Scientist: The target is an SCP2 domain-containing protein from Candidatus Bathyarchaeota: MALIKTPKEFFEKILPKRFNPDKAKNIDIIVNIEILGKNGGRWVVIIKNKELKIKEMEHNSPSISLKINEKDYLDIINGKLGGEEAFFSGKIKFKGNISQALRLKDSGLF

The starting binder is a nanobody, numbered sequentially rather than by an antibody scheme: DVQLQASGGGSVQAGGSLRLSCVASQNIDDFQVLGWYRQVPGSQRERVALIFQDFPKLAGSVEGRFTISRDNAKNSIYLQMNNLKPEDSAVYYCRANGDNTYWGQGTQVTVSS

A model of the two together, with the target as the first chain:
Amino acid sequence: MALIKTPKEFFEKILPKRFNPDKAKNIDIIVNIEILGKNGGRWVVIIKNKELKIKEMEHNSPSISLKINEKDYLDIINGKLGGEEAFFSGKIKFKGNISQALRLKDSGLF
Amino acid sequence: DVQLQASGGGSVQAGGSLRLSCVASQNIDDFQVLGWYRQVPGSQRERVALIFQDFPKLAGSVEGRFTISRDNAKNSIYLQMNNLKPEDSAVYYCRANGDNTYWGQGTQVTVSS
């Protein structure tokens, strides 16, 4: 139950272990995530055909894009800040199709 | 700088209705989240209703009674309040959130038993 210290640790080590392909049957999405800060960067999360691909890059045609400060992102992934609260308080800057984002949120995929 | 002008408050009997309006000084498409909060003396402001694009989110205590809407042509958001109860009495504030957070001045809603 150690706290996650950087976004890179989360994307490279934590998120792949949490992925549940059994719940990905009808999920086809490309998510750009930009994290601002000292340990920030740009990641793309691709879910297609029950497979997860994560790359440190920006996809040209994402389904949705998120931008968030490093501290706020770490608070979300460490359970200190709720994702819905962060979104409605304006800490998550969102672009794209909200219906696809809601489907991903409700899937239980991670 | 963004200005938000709230209006529509007043006094009504329980079971009555009011419609609050909030007019922004710029295009409301520039904001990610718009909405309404309320405050009674001695308490913190609480969320009442928020809207993101066409997707509203209402506090549980007002769901089914209140409706939030937006009119981009008039740079406005609205809160339709039906079946009002004495516990709905508060100062209501509109809020717009984008790169910064902006608050309107409050409008008083008073519901008598």

Colleague: All structures and binding effects here are computed, and would need experiments to confirm them.

Scientist: The binder's G98, in CDR3, hydrogen-bonds through its backbone to target K93. Is G98F bad news for binding?

Colleague: Neither good nor bad, by prediction, so the starting design remains the reference. The variant has no reliable pose, so contacts cannot explain the result.

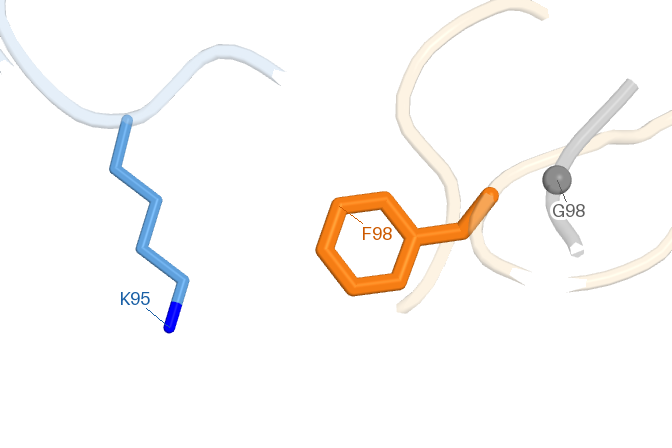
G98F near target K95, with the old side chain gray, the new one orange and target residues blue. The close-ups each come from a single predicted structure, whose polar contacts are dashed; only those that persist from model to model count as bonds in the text.

Scientist: In CDR2, F52 rests against target F87, F94 and I98. F52I: good idea or bad idea?

Colleague: Good idea; predicted affinity rises sharply, and this becomes the reference. Isoleucine keeps target F87 and I98 and trades F94 for F88. Next door, binder Q53 gains hydrogen bonds to the backbone of target G96 and I98. The smaller, branched side chain probably lets the loop settle closer.

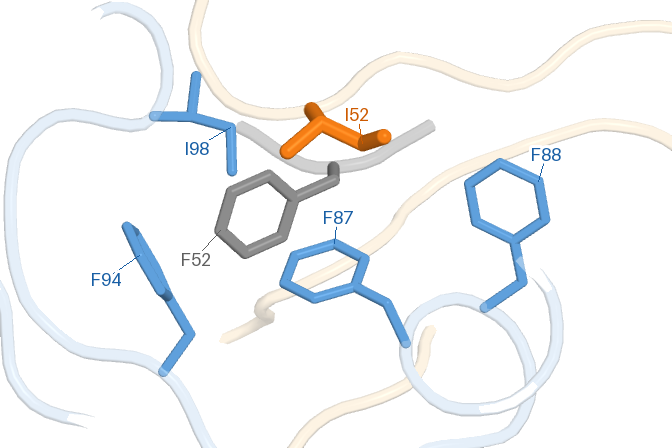
F52I among target F87, F88, F94 and I98.

Scientist: Besides making those bonds, binder Q53 leans on target I98. How should Q53L rank against the reference?

Colleague: Far below it in predicted binding, with no dependable pose. Leucine is similar in size, but its side chain cannot hydrogen-bond, which probably leaves the target backbone without a partner.

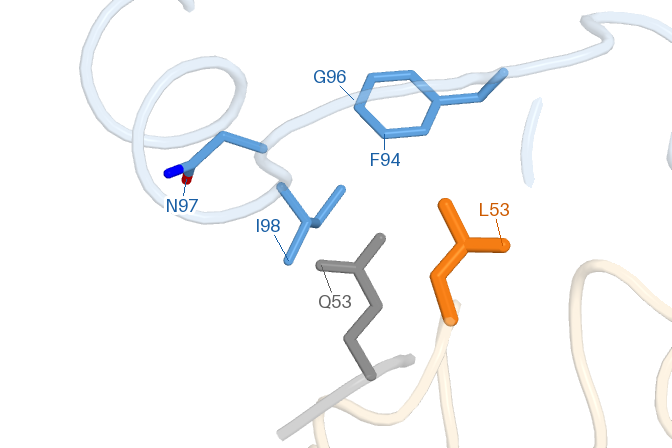
Q53L beside target F94, G96, N97 and I98.

Scientist: Q53Y replaces the same bonding amide with a ring bearing a hydroxyl. Does the binder become less sticky?

Colleague: Yes, it is predicted to be much less sticky, again without a clear pose. A hydroxyl on a bulky, rigid ring presumably cannot copy the geometry of an amide, which offers a donor and an acceptor side by side. Q53 stays.

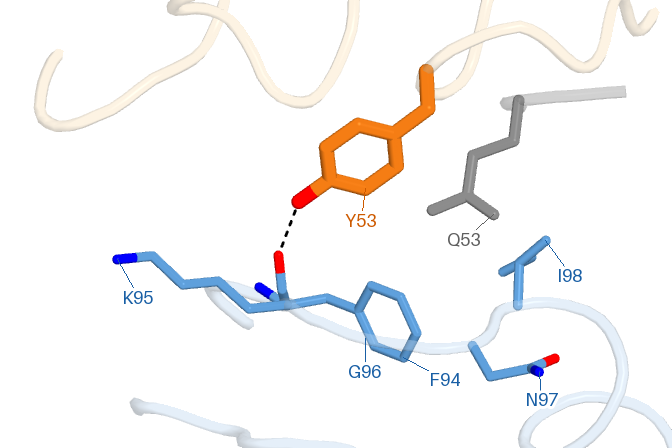
Q53Y beside target F94, K95, G96, N97 and I98.

Scientist: D99 in CDR3 only grazes target K93. Is D99F a tighter or a looser binder than the reference?

Colleague: Much looser, by prediction, and its placement is uncertain. Losing a negative charge near the lysine may matter, as may the bulk of the ring.

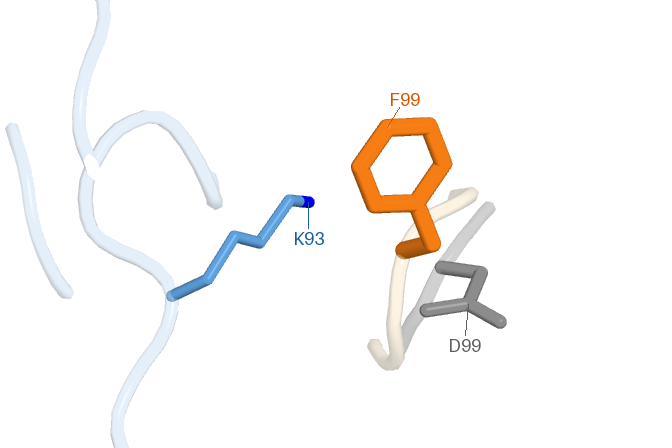
D99F near target K93, with the variant laid onto the earlier design's pose.

Scientist: And is D99S, which puts a small polar residue at that same light contact, bad news?

Colleague: Yes, predicted binding falls, so D99 stays. Serine still grazes target K93, while binder R47 loses a salt bridge to target E85. Since small and large replacements both hurt, the aspartate's charge probably contributes.

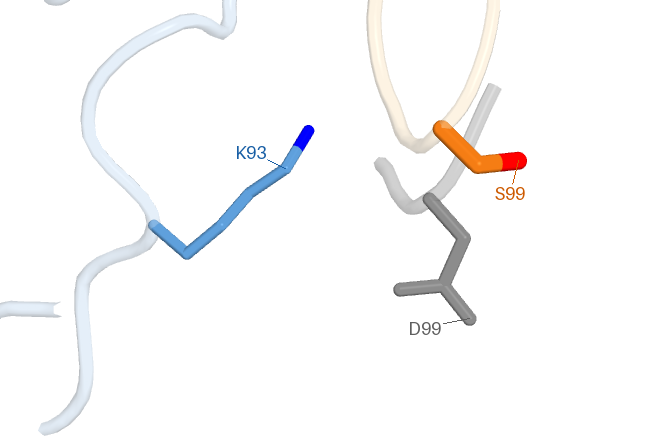
D99S near target K93.

Scientist: Binder F55 lies against target I98, S99 and L102, while binder L58 has no lasting contact. F55W/L58Y: good idea or bad?

Colleague: Neither, really. Predicted binding holds steady, and neither swap is kept. Tryptophan touches target F88, I98 and L102, and the tyrosine stays out of the interface. Position 55 seems to have room for a larger ring.

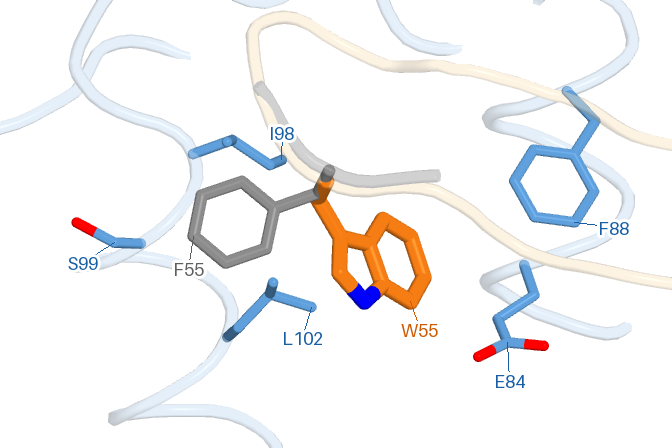
F55W with target E84, F88, I98, S99 and L102.

Scientist: Binder N97 brushes target S89 and G90, and binder D99 brushes target K93. Where does N97W/D99S rank?

Colleague: Far below the reference in the predictions, with no trustworthy pose. D99S alone does less harm, which suggests that tryptophan adds a penalty, perhaps by crowding the target surface.

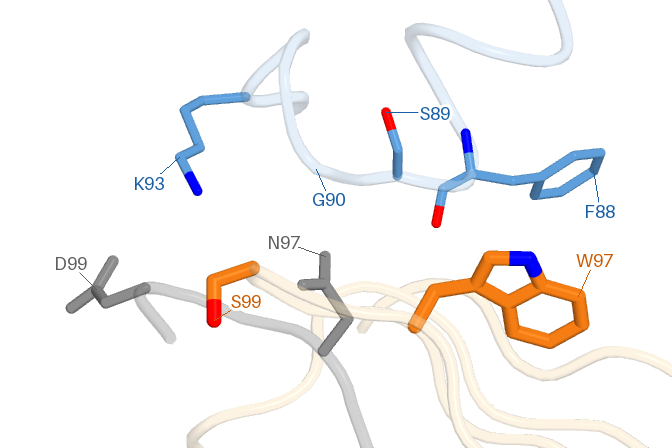
N97W/D99S with target F88, S89, G90 and K93.

Scientist: P56I/N97V changes that same asparagine and a CDR2 proline with no stable target contact. Does the binder become less sticky?

Colleague: No, it is predicted to become stickier, and both swaps join F52I in the reference. I56 makes no stable contact either, while V97 lightly touches target F88 as well as S89 and G90. A compact hydrophobic residue may suit that edge, or removing proline may relax CDR2. Neither swap is tested alone, so the credit is unresolved.

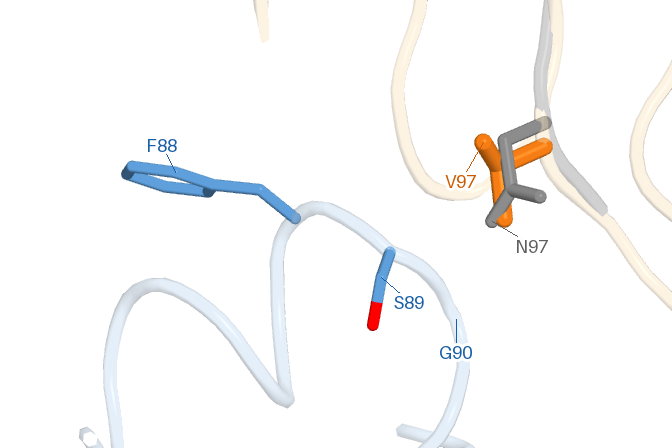
N97V beside target F88, S89 and G90.

Scientist: Binder L50 sits against target F88, and binder D99 now hydrogen-bonds through its backbone to target K93. Is L50F/D99T tighter or looser?

Colleague: Far looser, as modelled, although both contacts survive. Binder V33 gains contact with target F88 while binder K57 loses it, and binder R47 moves its salt bridge from target E85 to E84. The larger ring may disturb the packing, but losing the aspartate's charge could also be responsible.

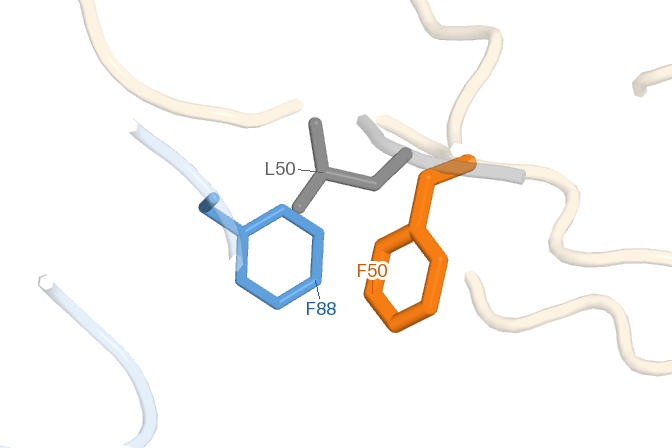
L50F against target F88.

Scientist: Binder I52 touches target F87, F88 and I98, and binder G98 has its backbone bond to target K93. Is I52L/G98M bad news?

Colleague: Yes, very bad news for predicted binding. Leucine loses target I98, and methionine merely grazes K93. Binder Q32 and V33 also stop packing against target F87, and new polar contacts elsewhere apparently do not compensate. Either altered branching or the loss of glycine's flexibility could spoil the fit.

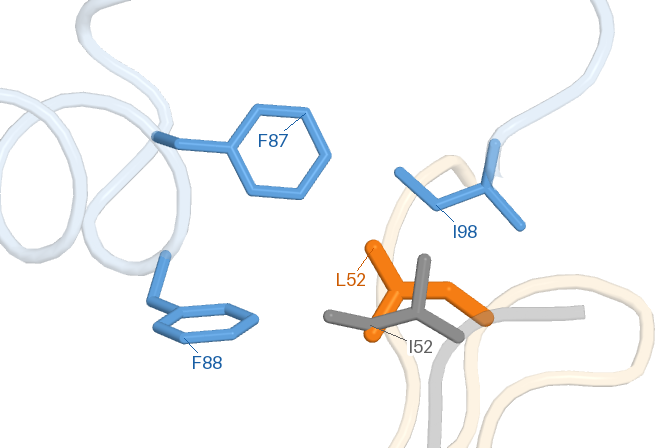
I52L among target F87, F88 and I98.

Scientist: K57 in CDR2 lies against target F88. K57Y: good idea or bad idea?

Colleague: Bad idea; computed binding drops steeply. Tyrosine still touches F88, but the binder shifts. Although binder Q53 gains contacts with target F94, binder Q32 loses its hydrogen bonds to the backbone of target F87 and I92. A flexible lysine probably fits where a stiff ring pushes CDR1 out of register.

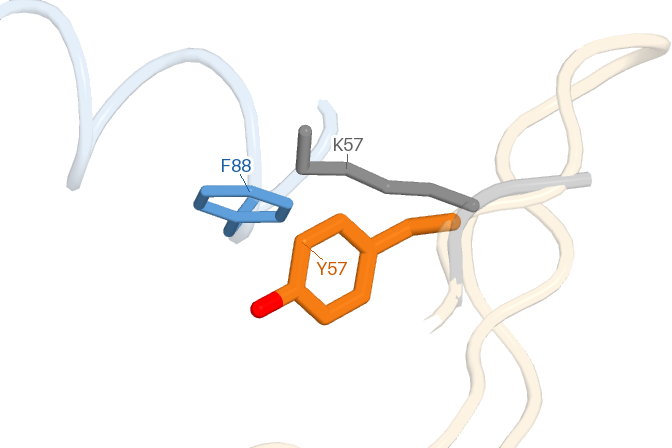
K57Y against target F88, with the old binder laid onto the new pose.

Scientist: R95 in CDR3 hydrogen-bonds to the backbone of target F88. How does R95T rank against the reference?

Colleague: Far below it, by prediction, and no convincing pose emerges. Threonine is probably too short to reach that backbone, though arginine may also support the shape of its own loop. R95 stays.

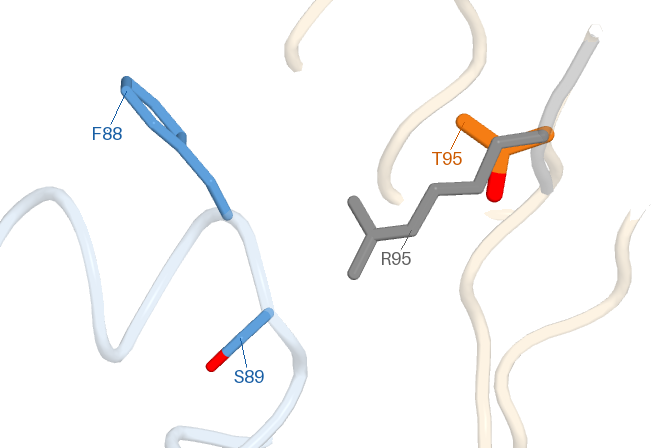
R95T near target F88 and S89, with the variant laid onto the earlier design's pose.

Scientist: In the current reference, binder F55 rests on target L102. Does F55V make the binder less sticky?

Colleague: No, it is expected to be about equally sticky, so F55 remains. Valine touches target I98 and L102. A salt bridge forms between binder K57 and target E84, while the one between binder R47 and target E85 goes. This site seems to accept hydrophobic side chains of quite different sizes.

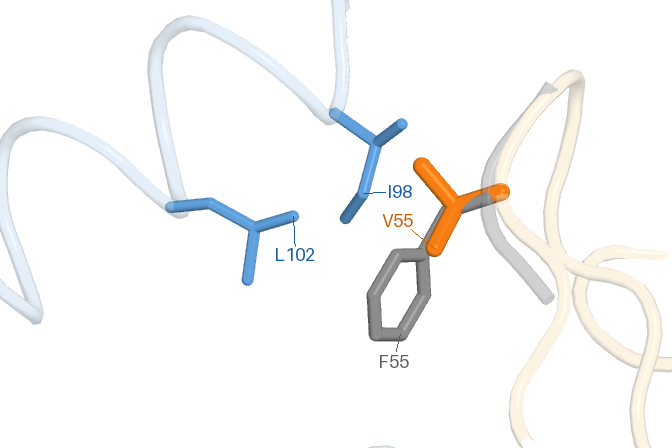
F55V beside target I98 and L102.

Scientist: I52M/F55Y changes that same ring, plus the isoleucine touching target F87, F88 and I98. Tighter or looser?

Colleague: Looser, in the predictions. Tyrosine keeps target L102, but methionine loses target I98, just as leucine does. Given the tolerance at position 55, the methionine is the likelier cause, though the pair does not isolate it.

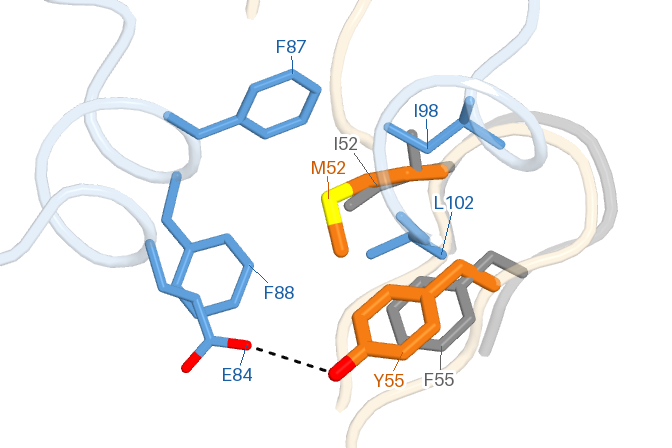
I52M/F55Y with target E84, F87, F88, I98 and L102.

Scientist: Binder Q32 hydrogen-bonds to the backbone of target F87, I92 and F94 and touches both phenylalanines, while binder L50 meets target F88. Is Q32D/L50R bad news?

Colleague: Yes, predicted binding is far weaker, and the pose is unresolved. Aspartate is shorter and lacks the amide's hydrogen-bond donor, while arginine brings a charge to a hydrophobic contact. Either could account for the loss.

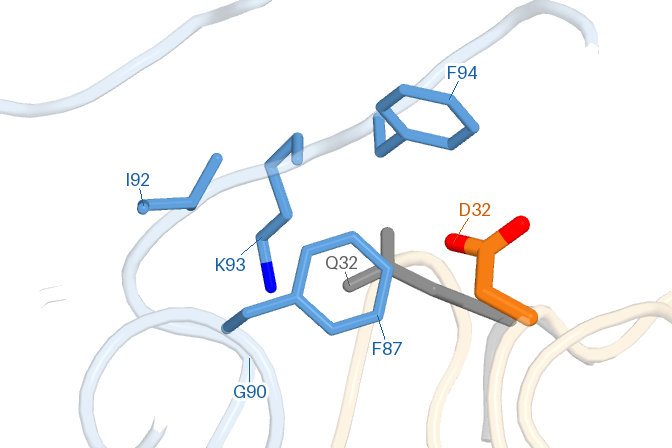
Q32D with target F87, G90, I92, K93 and F94, with the variant laid onto the earlier design's pose.

Scientist: T101 in CDR3 just skims target S89. T101S: good idea or bad?

Colleague: Good idea; predicted affinity rises, and the swap is kept. Serine has no persistent target contact. Binder V33 gains packing against target F88, while binder R95 loses its bond to that residue's backbone, so that bond appears dispensable. The contacts do not clearly explain the gain, though a small loop adjustment is possible.

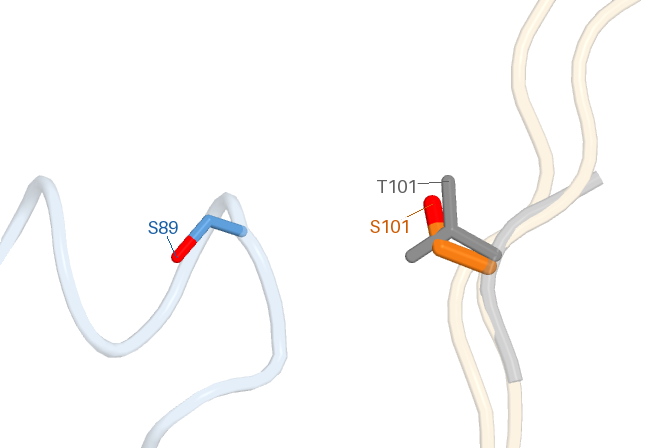
T101S near target S89.

Scientist: Which design is best overall?

Colleague: F52I/P56I/N97V/T101S, which has a confidently modelled interface and is predicted to bind far better than the starting design: DVQLQASGGGSVQAGGSLRLSCVASQNIDDFQVLGWYRQVPGSQRERVALIIQDFIKLAGSVEGRFTISRDNAKNSIYLQMNNLKPEDSAVYYCRAVGDNSYWGQGTQVTVSS

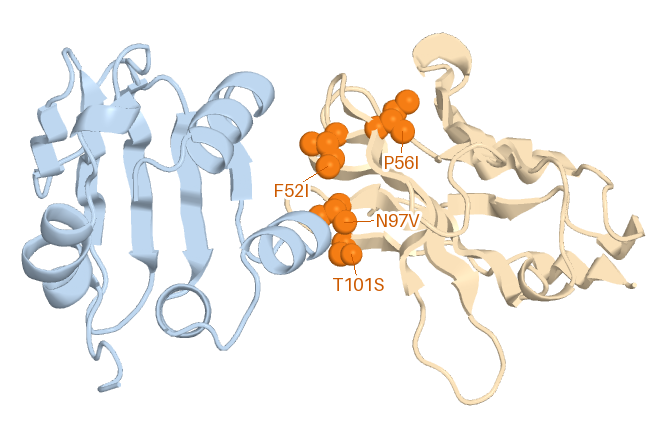
The final complex, with the target pale blue, the binder pale orange and the side chains changed by F52I/P56I/N97V/T101S as orange spheres.

Scientist: So what does this target want from a binder?

Colleague: The predictions favor close packing over the target's hydrophobic F87, F88 and I98, anchored by hydrogen bonds to its backbone. Binder glutamines supply the anchors: Q32 reaches target F87, I92 and F94, and Q53 reaches target G96 and I98. The binder's V33, R47, L50, I52 and K57 cover the patch, with compact, branched isoleucine preferred at 52 and flexible lysine over tyrosine at 57.

In CDR3, the predictions favor keeping R95, along with G98 and the acidic D99, whose backbones bond to target K93. They also favor a small serine at binder position 101, and valine at 97 paired with isoleucine at 56. Position 55 tolerates large or small hydrophobic residues. The things to avoid in the binder are replacing the amide at 53, removing the charge at 99, and putting tyrosine at 57 or threonine at 95. Aspartate at 32, bulkier residues at 50 or 97, and leucine or methionine at 52 also look unfavorable, though that evidence comes only from paired swaps.